# Editing a minibinder against a Streptomyces PAS domain-containing protein

The target is a PAS domain-containing protein from Streptomyces.

Target sequence: NEELETTNEELQSGNEELETMNEEMRIRSEELDEVRSFLEGVMSSVAAGVVVLDGDMRVKSWNRGAVELWGLRADEVLNETYFGLDFGLPVEELRPIVQKCLDSGRRTAQIGVSAVSRIGRPIVCNVICSPFDGHNGGVVLLMEEASDDAG

Starting binder sequence: SMEELVEEAEREFEEFKEIAEVILKSKNLSDESREIFRILLRAAREKMSSILEEMEEEEEEKKRQ

Predicted starting complex, target first:
């Protein structure tokens, strides 16, 4: 009887501790989600298209600039093989610079590639490939429609 | 666990910082846009660091008890 009461008190105390820990976890998870959303907003403040590929050439990031250039939504392309995508940029023309970037570990020179924007307009897309040396390896592609005036 | 949340958050933030450095080195940004992006990146770094420090302090207090 006394042992039963003591056991019940220990169970109740343990349950209260678990509830506190769960609430702390929920709060911190929400704070991290808010930072995650802010980081996505920062990345989307760039007008240029930013695409991140992992070492297997799967898409890991596709910002608003890329959506505006090419018309594919991020949820359509994430984790897909980049060179298997079909859109206005002839991606096979990028394979050599991506390979050169991976082999050298250095940013490539900017190249201009003839492409078609999401609205069907012929453009020249300036592309730079930089190594992405995070924990997984890969590349970042920076893409911007060429200016008519730029030299 | 809290430790797993911290580790995942640190990994994600390091990847974000590497991507941001590629963007900052780009010729595709005007000097003004580059500075605005740099300011926003600094704010993000400070916010993440603050959250991670709070989580680490909470874990250390639990170990003392």
């Amino acid at each position: 009887n006394e042992e039963l009461e003591t056991t019940n008190e220990e169970l109740q105390s343990g349950n209260e501790e678990l509830e506190t820990m769960n609430e702390e976890m929920r709060i911190r998870s929400e704070e991290l989600d808010e930072v995650r959303s802010f980081l996505e907003g920062v990345m989307s403040s760039v007008a240029a298209g930013v695409v991140v590929l992992d070492g297997d050439m799967r898409v890991k990031s596709w910002n608003r600039g890329a959506v505006e250039l090419w018309g594919l939504r991020a949820d359509e392309v994430l984790n897909e093989t980049y060179f298997g995508l079909d859109f206005g940029l002839p991606v096979e023309e990028l394979r050599p610079i991506v390979q050169k970037c991976l082999d050298s570990g250095r940013r490539t020179a900017q190249i201009g590639v003839s492409a078609v924007s999401r609205i069907g307009r012929p453009i020249v897309c300036n592309v730079i490939c930089s190594p992405f040396d995070g924990h997984n390896g890969g590349v970042v592609l920076l893409m911007e429609e060429a200016s008519d005036d730029a030299g | 666990s809290m430790e797993e949340l911290v580790e995942e958050a640190e990994r994600e933030f390091e990847e974000f910082k590497e991507i941001a450095e590629v963007i900052l080195k780009s010729k595709n940004l005007s000097d003004e846009s580059r500075e605005i992006f740099r300011i926003l990146l600094r704010a993000a770094r400070e916010k993440m660091s603050s959250i991670l420090e709070e989580m680490e302090e909470e874990e250390e207090e639990k170990k003392r008890q």

All structures and binding effects described here are predicted by computation, and none is measured in the laboratory.

## A20G

With A20G introduced, predicted binding is impaired relative to the starting design, which remains the current lead. Ala20, in the binder's first helix, has no lasting contact with the target, yet the mutant cannot be placed reliably. Glycine makes a backbone more flexible, so it may loosen the helix that presents neighboring interface residues.

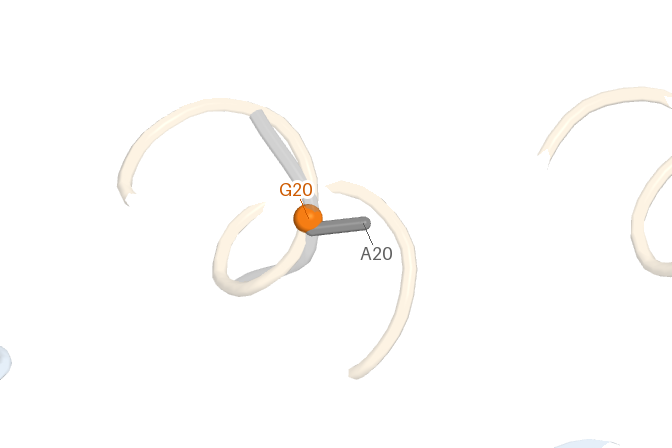
A20G, with the old side chain gray and the new one orange; target residues, blue in these close-ups, are too distant to appear. Only one of the repeated predictions is pictured each time, with dashes for its possible hydrogen bonds; the text follows the consensus of the predictions, so the two can differ.

## E18L/L29T

For E18L/L29T, the model expects binding to fall. In the current lead, Glu18 rests against the target's Phe132 and hydrogen-bonds to the backbone of its Asp133 and Gly134, while the binder's loop residue Leu29 grazes target Val46. A leucine side chain cannot make those hydrogen bonds, and threonine offers less nonpolar surface. Either could matter, but the mutant has no dependable pose to inspect.

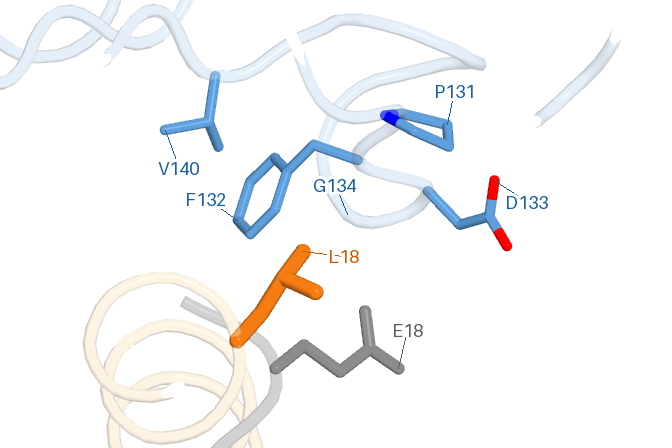
E18L beside target Phe132, Asp133 and Gly134.

## L5A/E15V

The L5A/E15V mutant is expected to bind less well than the current lead. Both edits shorten first-helix side chains: Leu5 lies against target Met25 and Leu32, and Glu15 against target Phe132. Lost surface, or valine's poor fit to helices, could be responsible. The mutant's placement is uncertain, and neither edit can be singled out.

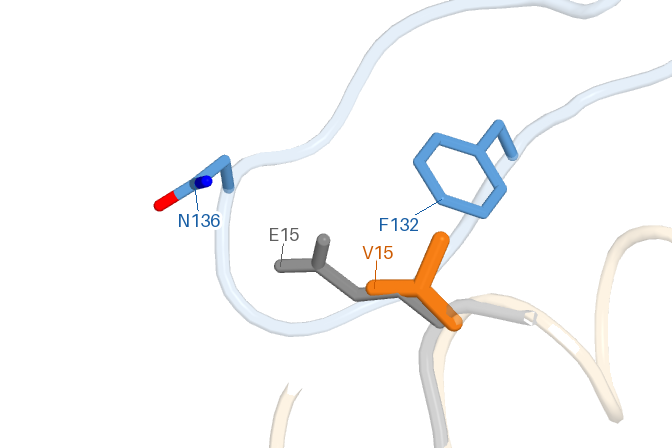
E15V near target Phe132 and Asn136, with the mutant laid onto the earlier design's pose.

## K47M

K47M is tried, and modelled binding holds about steady, so the edit is not kept. Lys47, in the binder's second helix, touches target Val35; methionine keeps that contact and adds target Phe38. Lysine's long hydrocarbon stem probably already supplies much of what this nonpolar patch can use.

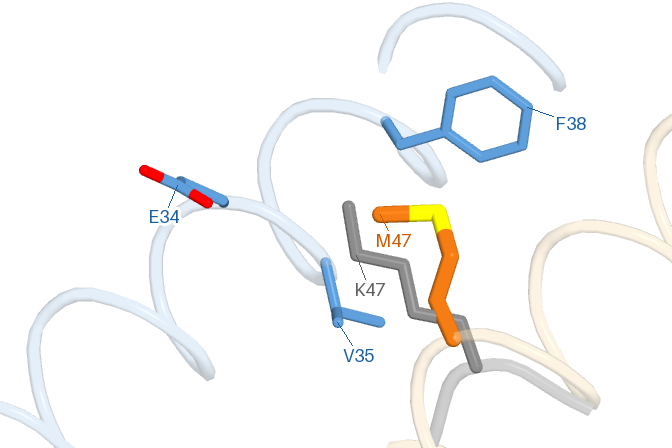
K47M beside target Glu34, Val35 and Phe38.

## K27L

Introducing K27L brings a large predicted improvement, and this mutant becomes the current lead. Lys27, in the loop between the binder's helices, has no consistent partner on the target. Leucine settles against target Val46, Ala48, Leu142 and Glu144. The likely gain comes from covering a mostly hydrophobic patch that a charged side chain leaves unused.

The surroundings adjust too. The binder's Ser26 gains a hydrogen bond to target Arg107, and its Glu15 a salt bridge to target Lys60, while its Asn28 gives up a hydrogen bond to target Glu144.

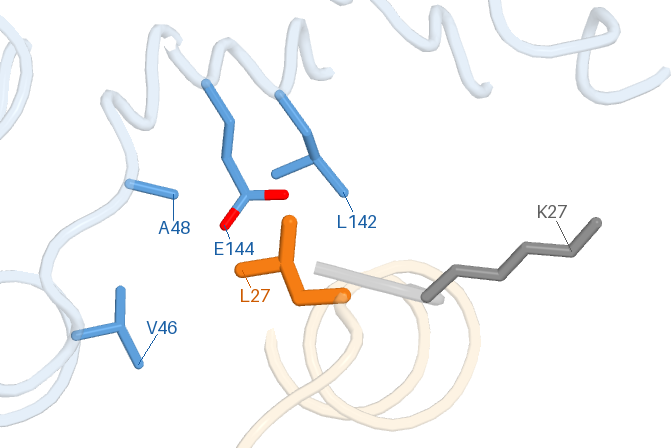
K27L among target Val46, Ala48, Leu142 and Glu144.

## K25D/E58M

For K25D/E58M, binding is predicted to fall below the current lead's. At the binder's position 25, a glancing contact with target Arg107 becomes a backbone hydrogen bond. In the second helix, Glu58 loses its salt bridge to target Arg28, and the methionine leans on target Glu24 instead. Removing a charge pair from this charged region is a plausible cost, though the edits are not separated.

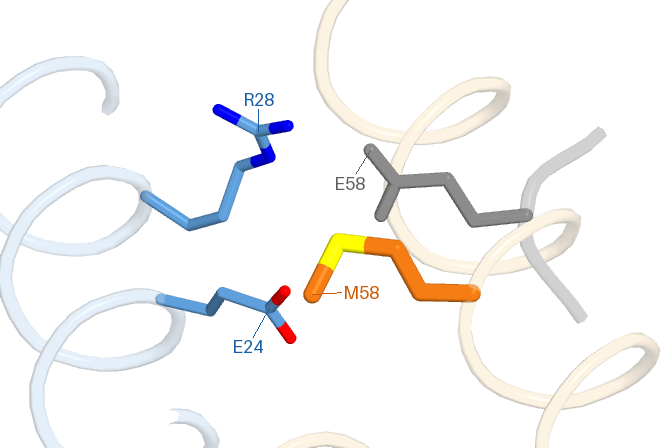
E58M beside target Glu24 and Arg28.

## K25A

With K25A alone, binding is expected to decrease relative to the current lead. Lysine and alanine both merely brush target Arg107, so the direct contact explains little. Elsewhere, the binder's Glu15 loses its salt bridge to target Lys60 and its Ser26 loses the hydrogen bond to Arg107, suggesting an indirect effect. Losing Lys25 may therefore have contributed to the previous result too.

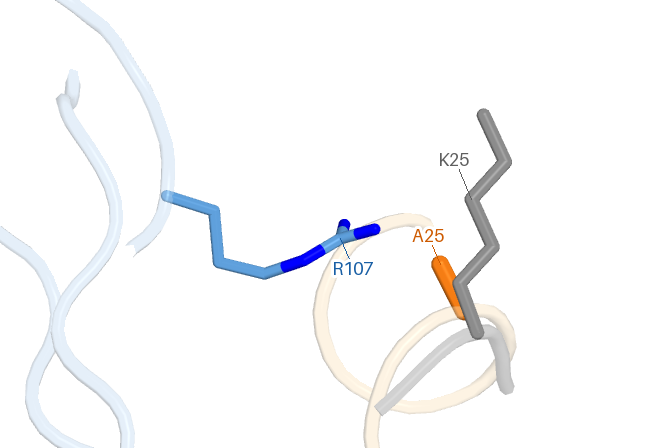
K25A near target Arg107.

## L5V/E12K

Next comes L5V/E12K, and binding drops sharply, according to the model. In the current lead, Leu5 meets target Met25, Ser29 and Leu32, and Glu12 forms a salt bridge with target Arg36. Valine has less reach, and lysine would bring positive charge toward that arginine. Both are reasonable suspects, but no trustworthy bound arrangement emerges to distinguish them.

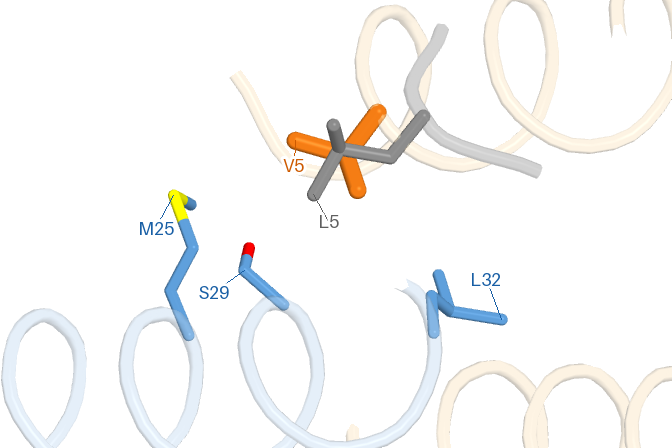
L5V beside target Met25, Ser29 and Leu32.

## K17M

If K17M is introduced, predicted binding is essentially unchanged, and the current lead stays. Neither side chain at this first-helix position keeps in touch with the target, and contacts elsewhere shift without net benefit. Added hydrophobicity presumably helps little when there is no target surface to cover.

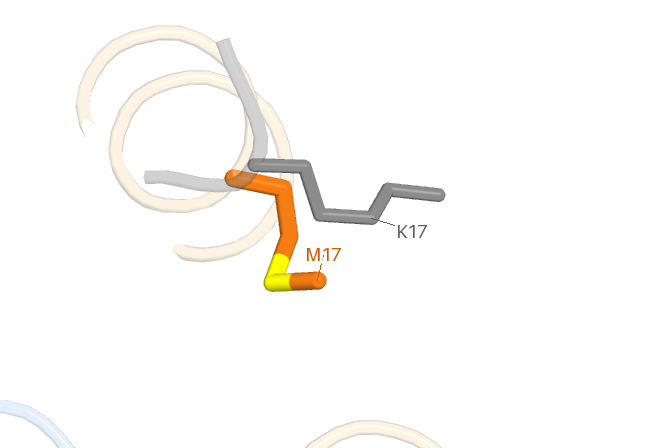
K17M, with no target residue near enough to be drawn.

## A44Y

For A44Y, the model expects binding to fall steeply. Ala44, in the binder's second helix, sits against target Phe38. Tyrosine also reaches target Val35 and Leu39, but the binder's Phe13, Leu29 and Ile51 lose their respective contacts with target Leu39, Val46 and Leu32. The bulky ring seems to wedge apart surfaces that alanine lets fit closely. More contacts at one position can mean a poorer interface overall.

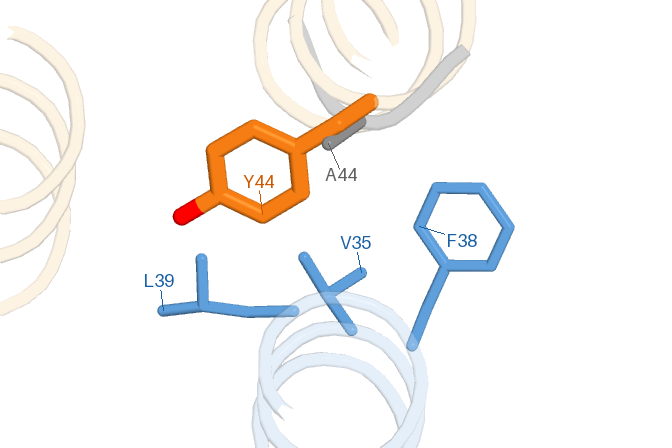
A44Y against target Val35, Phe38 and Leu39.

## I19V/S26N

The I19V/S26N mutant is expected to bind better than the current lead and takes its place. Both edits lie in the first helix. Val19 retains isoleucine's contacts with target Val52 and Val140 and adds target Met43. Asn26 retains serine's hydrogen bond to target Arg107 and contact with Ile128, while extending to target Leu142. The pair may seat the helix more snugly against the target's strands, but the credit cannot be divided.

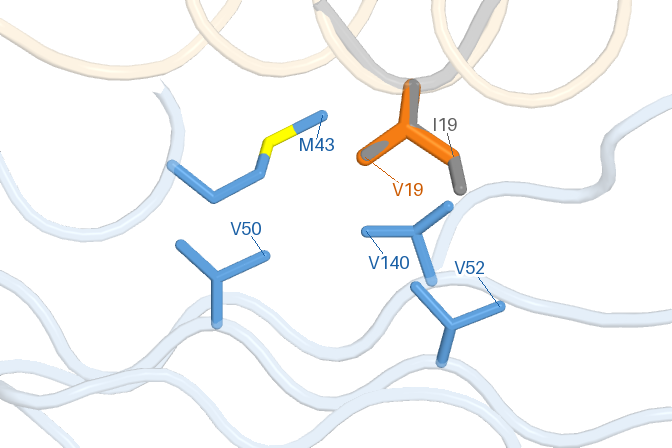
I19V among target Met43, Val50, Val52 and Val140.

## L40M

L40M is tried, and modelled binding drops. Leu40, in the binder's second helix, rests on target Val42; methionine touches both that residue and target Phe38. The contacts do not explain the decline, although holding a more flexible side chain in place may carry a cost.

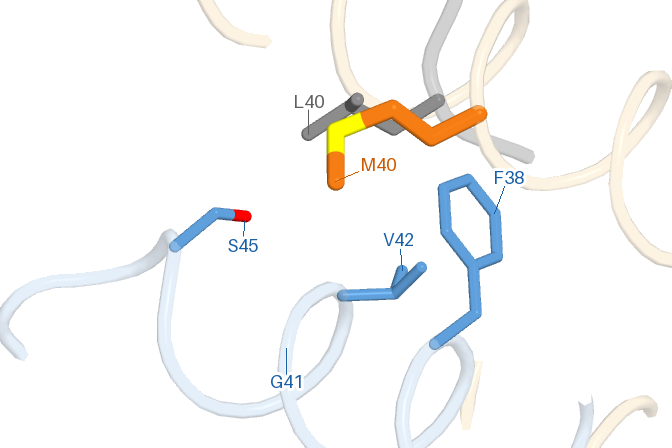
L40M beside target Phe38, Gly41, Val42 and Ser45.

## E54K

With E54K introduced, predicted binding improves, making this the current lead. Glu54, in the binder's second helix, forms a salt bridge with target Arg28 but sits near the like-charged target Glu31. Lysine reverses the arrangement, pairing with Glu31 while lying against the like-charged Arg28. The trade may pay because Arg28 still has the binder's Glu58 as a partner, so both target charges are now matched.

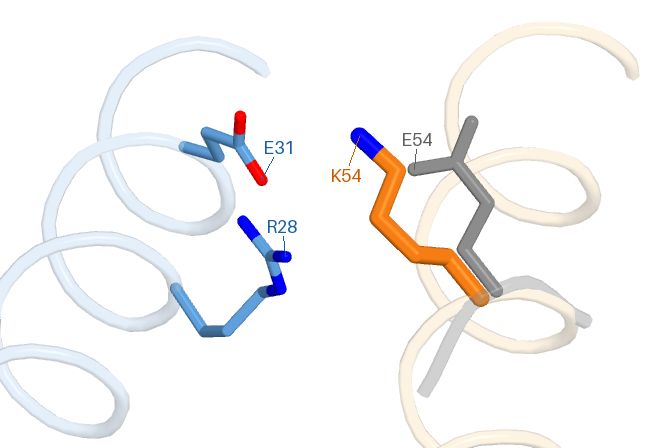
E54K beside target Arg28 and Glu31.

## F16V

For F16V, the model expects a large fall in binding. Phe16, in the binder's first helix, covers target Leu39, Val42 and Met43. Valine touches the same residues with far less bulk, and the binder's Leu5, Ala9 and Val19 lose contact with target Met25, Leu32 and Val52, respectively. The ring probably fills this hydrophobic site in a way that positions the whole helix.

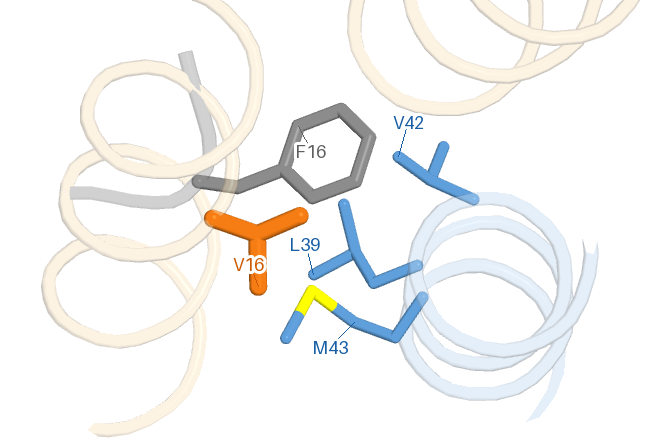
F16V against target Leu39, Val42 and Met43.

## F16S/K62Q

The F16S/K62Q mutant is expected to bind far less well than the current lead. Small, polar Ser16 keeps only target Leu39 among phenylalanine's partners. Near the end of the binder's second helix, Gln62 loses lysine's salt bridge to target Glu24. Given F16V, removing the ring could account for much of the decline, while the lost charge pair's share is unknown.

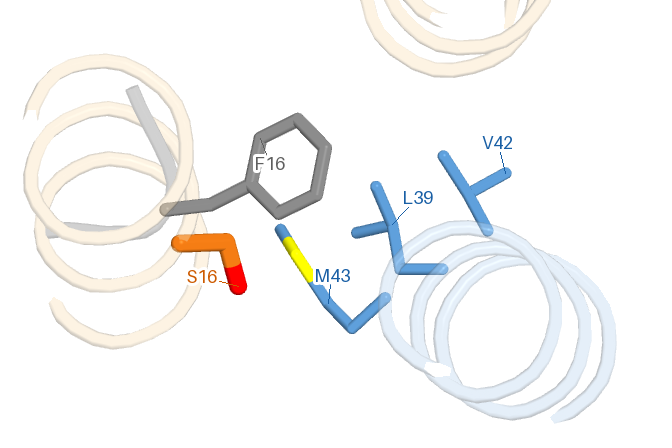
F16S beside target Leu39, Val42 and Met43.

## E14D/K47M

E14D/K47M is tried, and binding declines in the model. The binder's position 14 stays clear of the target, and Met47 touches target Val35 and Phe38, just as Lys47 does in the current lead. The binder's Glu12 loses some contact with target Arg36. Since K47M was about neutral earlier, suspicion falls on aspartate, which favors helices less than glutamate. That earlier test used a different lead, however, so the inference is tentative.

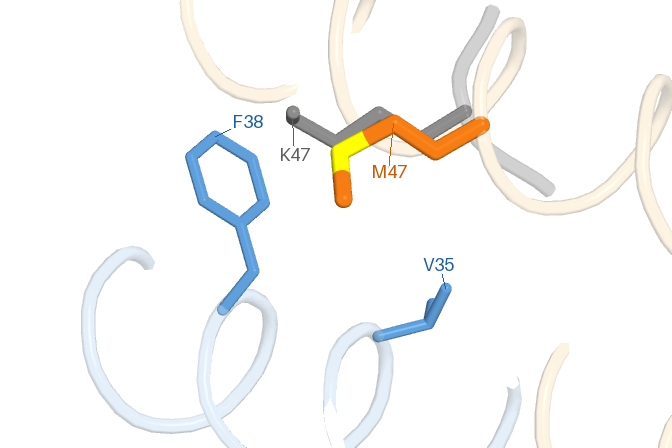
K47M, from the E14D/K47M mutant, beside target Val35 and Phe38.

## L27W

Introducing L27W severely impairs predicted binding. Tryptophan in the binder's loop keeps leucine's contacts with target Ala48 and Glu144 but loses target Val46 and Leu142. Its broad, rigid ring apparently cannot settle where leucine fits, so hydrophobicity alone seems insufficient here.

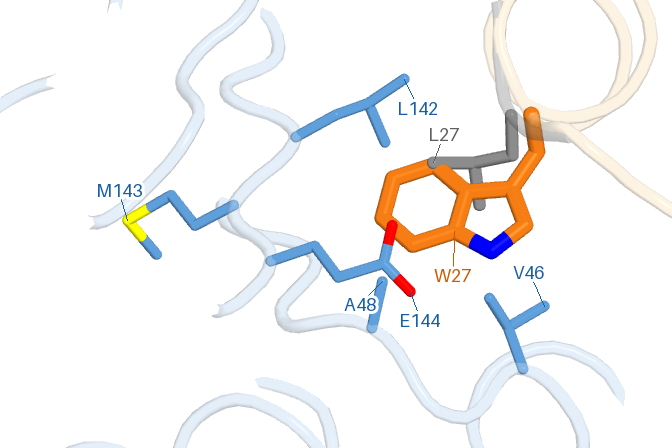
L27W near target Val46, Ala48, Leu142 and Glu144.

## N26V/L27A

For N26V/L27A, the model expects binding to fall. The binder's Val26 keeps asparagine's contacts with target Ile128 and Leu142 and also touches target Arg107. Ala27 only skims Leu142, leaving target Val46, Ala48 and Glu144 behind. An underfilled patch would fit the other results at position 27, though N26V may contribute.

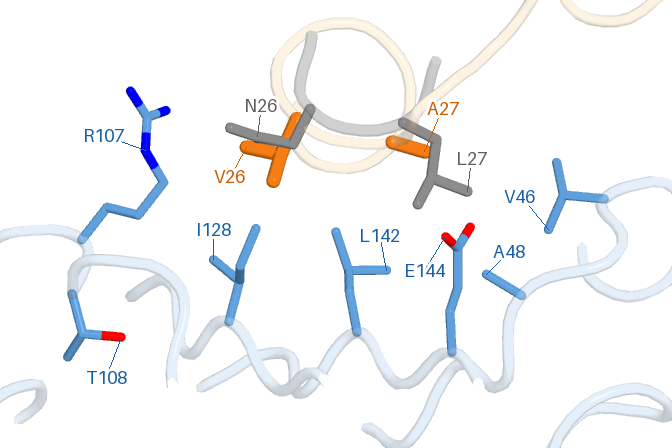
N26V/L27A near target Val46, Ala48, Arg107, Ile128, Leu142 and Glu144.

## The resulting design

The best design carries I19V/S26N/K27L/E54K. It is predicted to bind far better than the starting design, and its interface is modelled with confidence.

Final binder sequence: SMEELVEEAEREFEEFKEVAEVILKNLNLSDESREIFRILLRAAREKMSSILEKMEEEEEEKKRQ

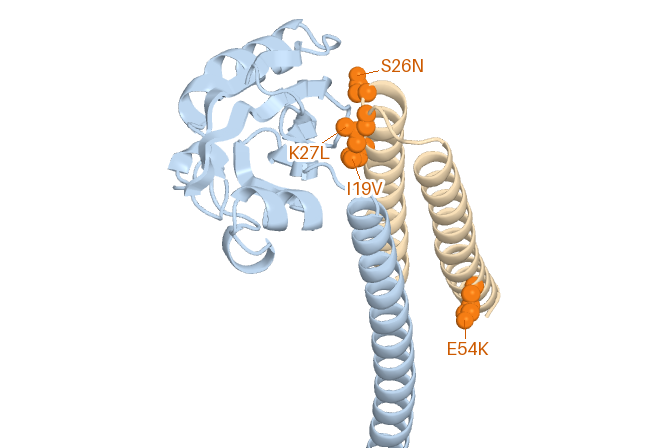
The whole final complex, with the target pale blue, the binder pale orange and side chains that differ from the start as orange spheres.

## What this target wants from a binder

The predictions favor hydrophobic side chains sized to their sites. The clearest cases are the binder's Phe16, a large ring over target Leu39, Val42 and Met43, and its Leu27, a medium, branched side chain against target Val46, Ala48 and Leu142. Position 44 appears to need something small opposite target Phe38, and leucine is preferred to methionine at 40. Val19 and Asn26 are favored together along the target's strands.

Around this core, the models favor matched charges: the binder's Lys54 with target Glu31, Glu58 with Arg28, Glu12 with Arg36 and Lys62 with Glu24. Only position 54 was edited alone, so the others rest on weaker evidence, as does keeping the binder's Leu5, Glu15 and Glu18.

The predictions argue against shrinking Phe16, putting large rings at 27 or 44, placing glycine at 20 and replacing Lys25. Methionine at 17 or 47 offers no expected gain. Above all, they favor edits that fill an unused patch or match a charge while leaving the rest of the interface seated.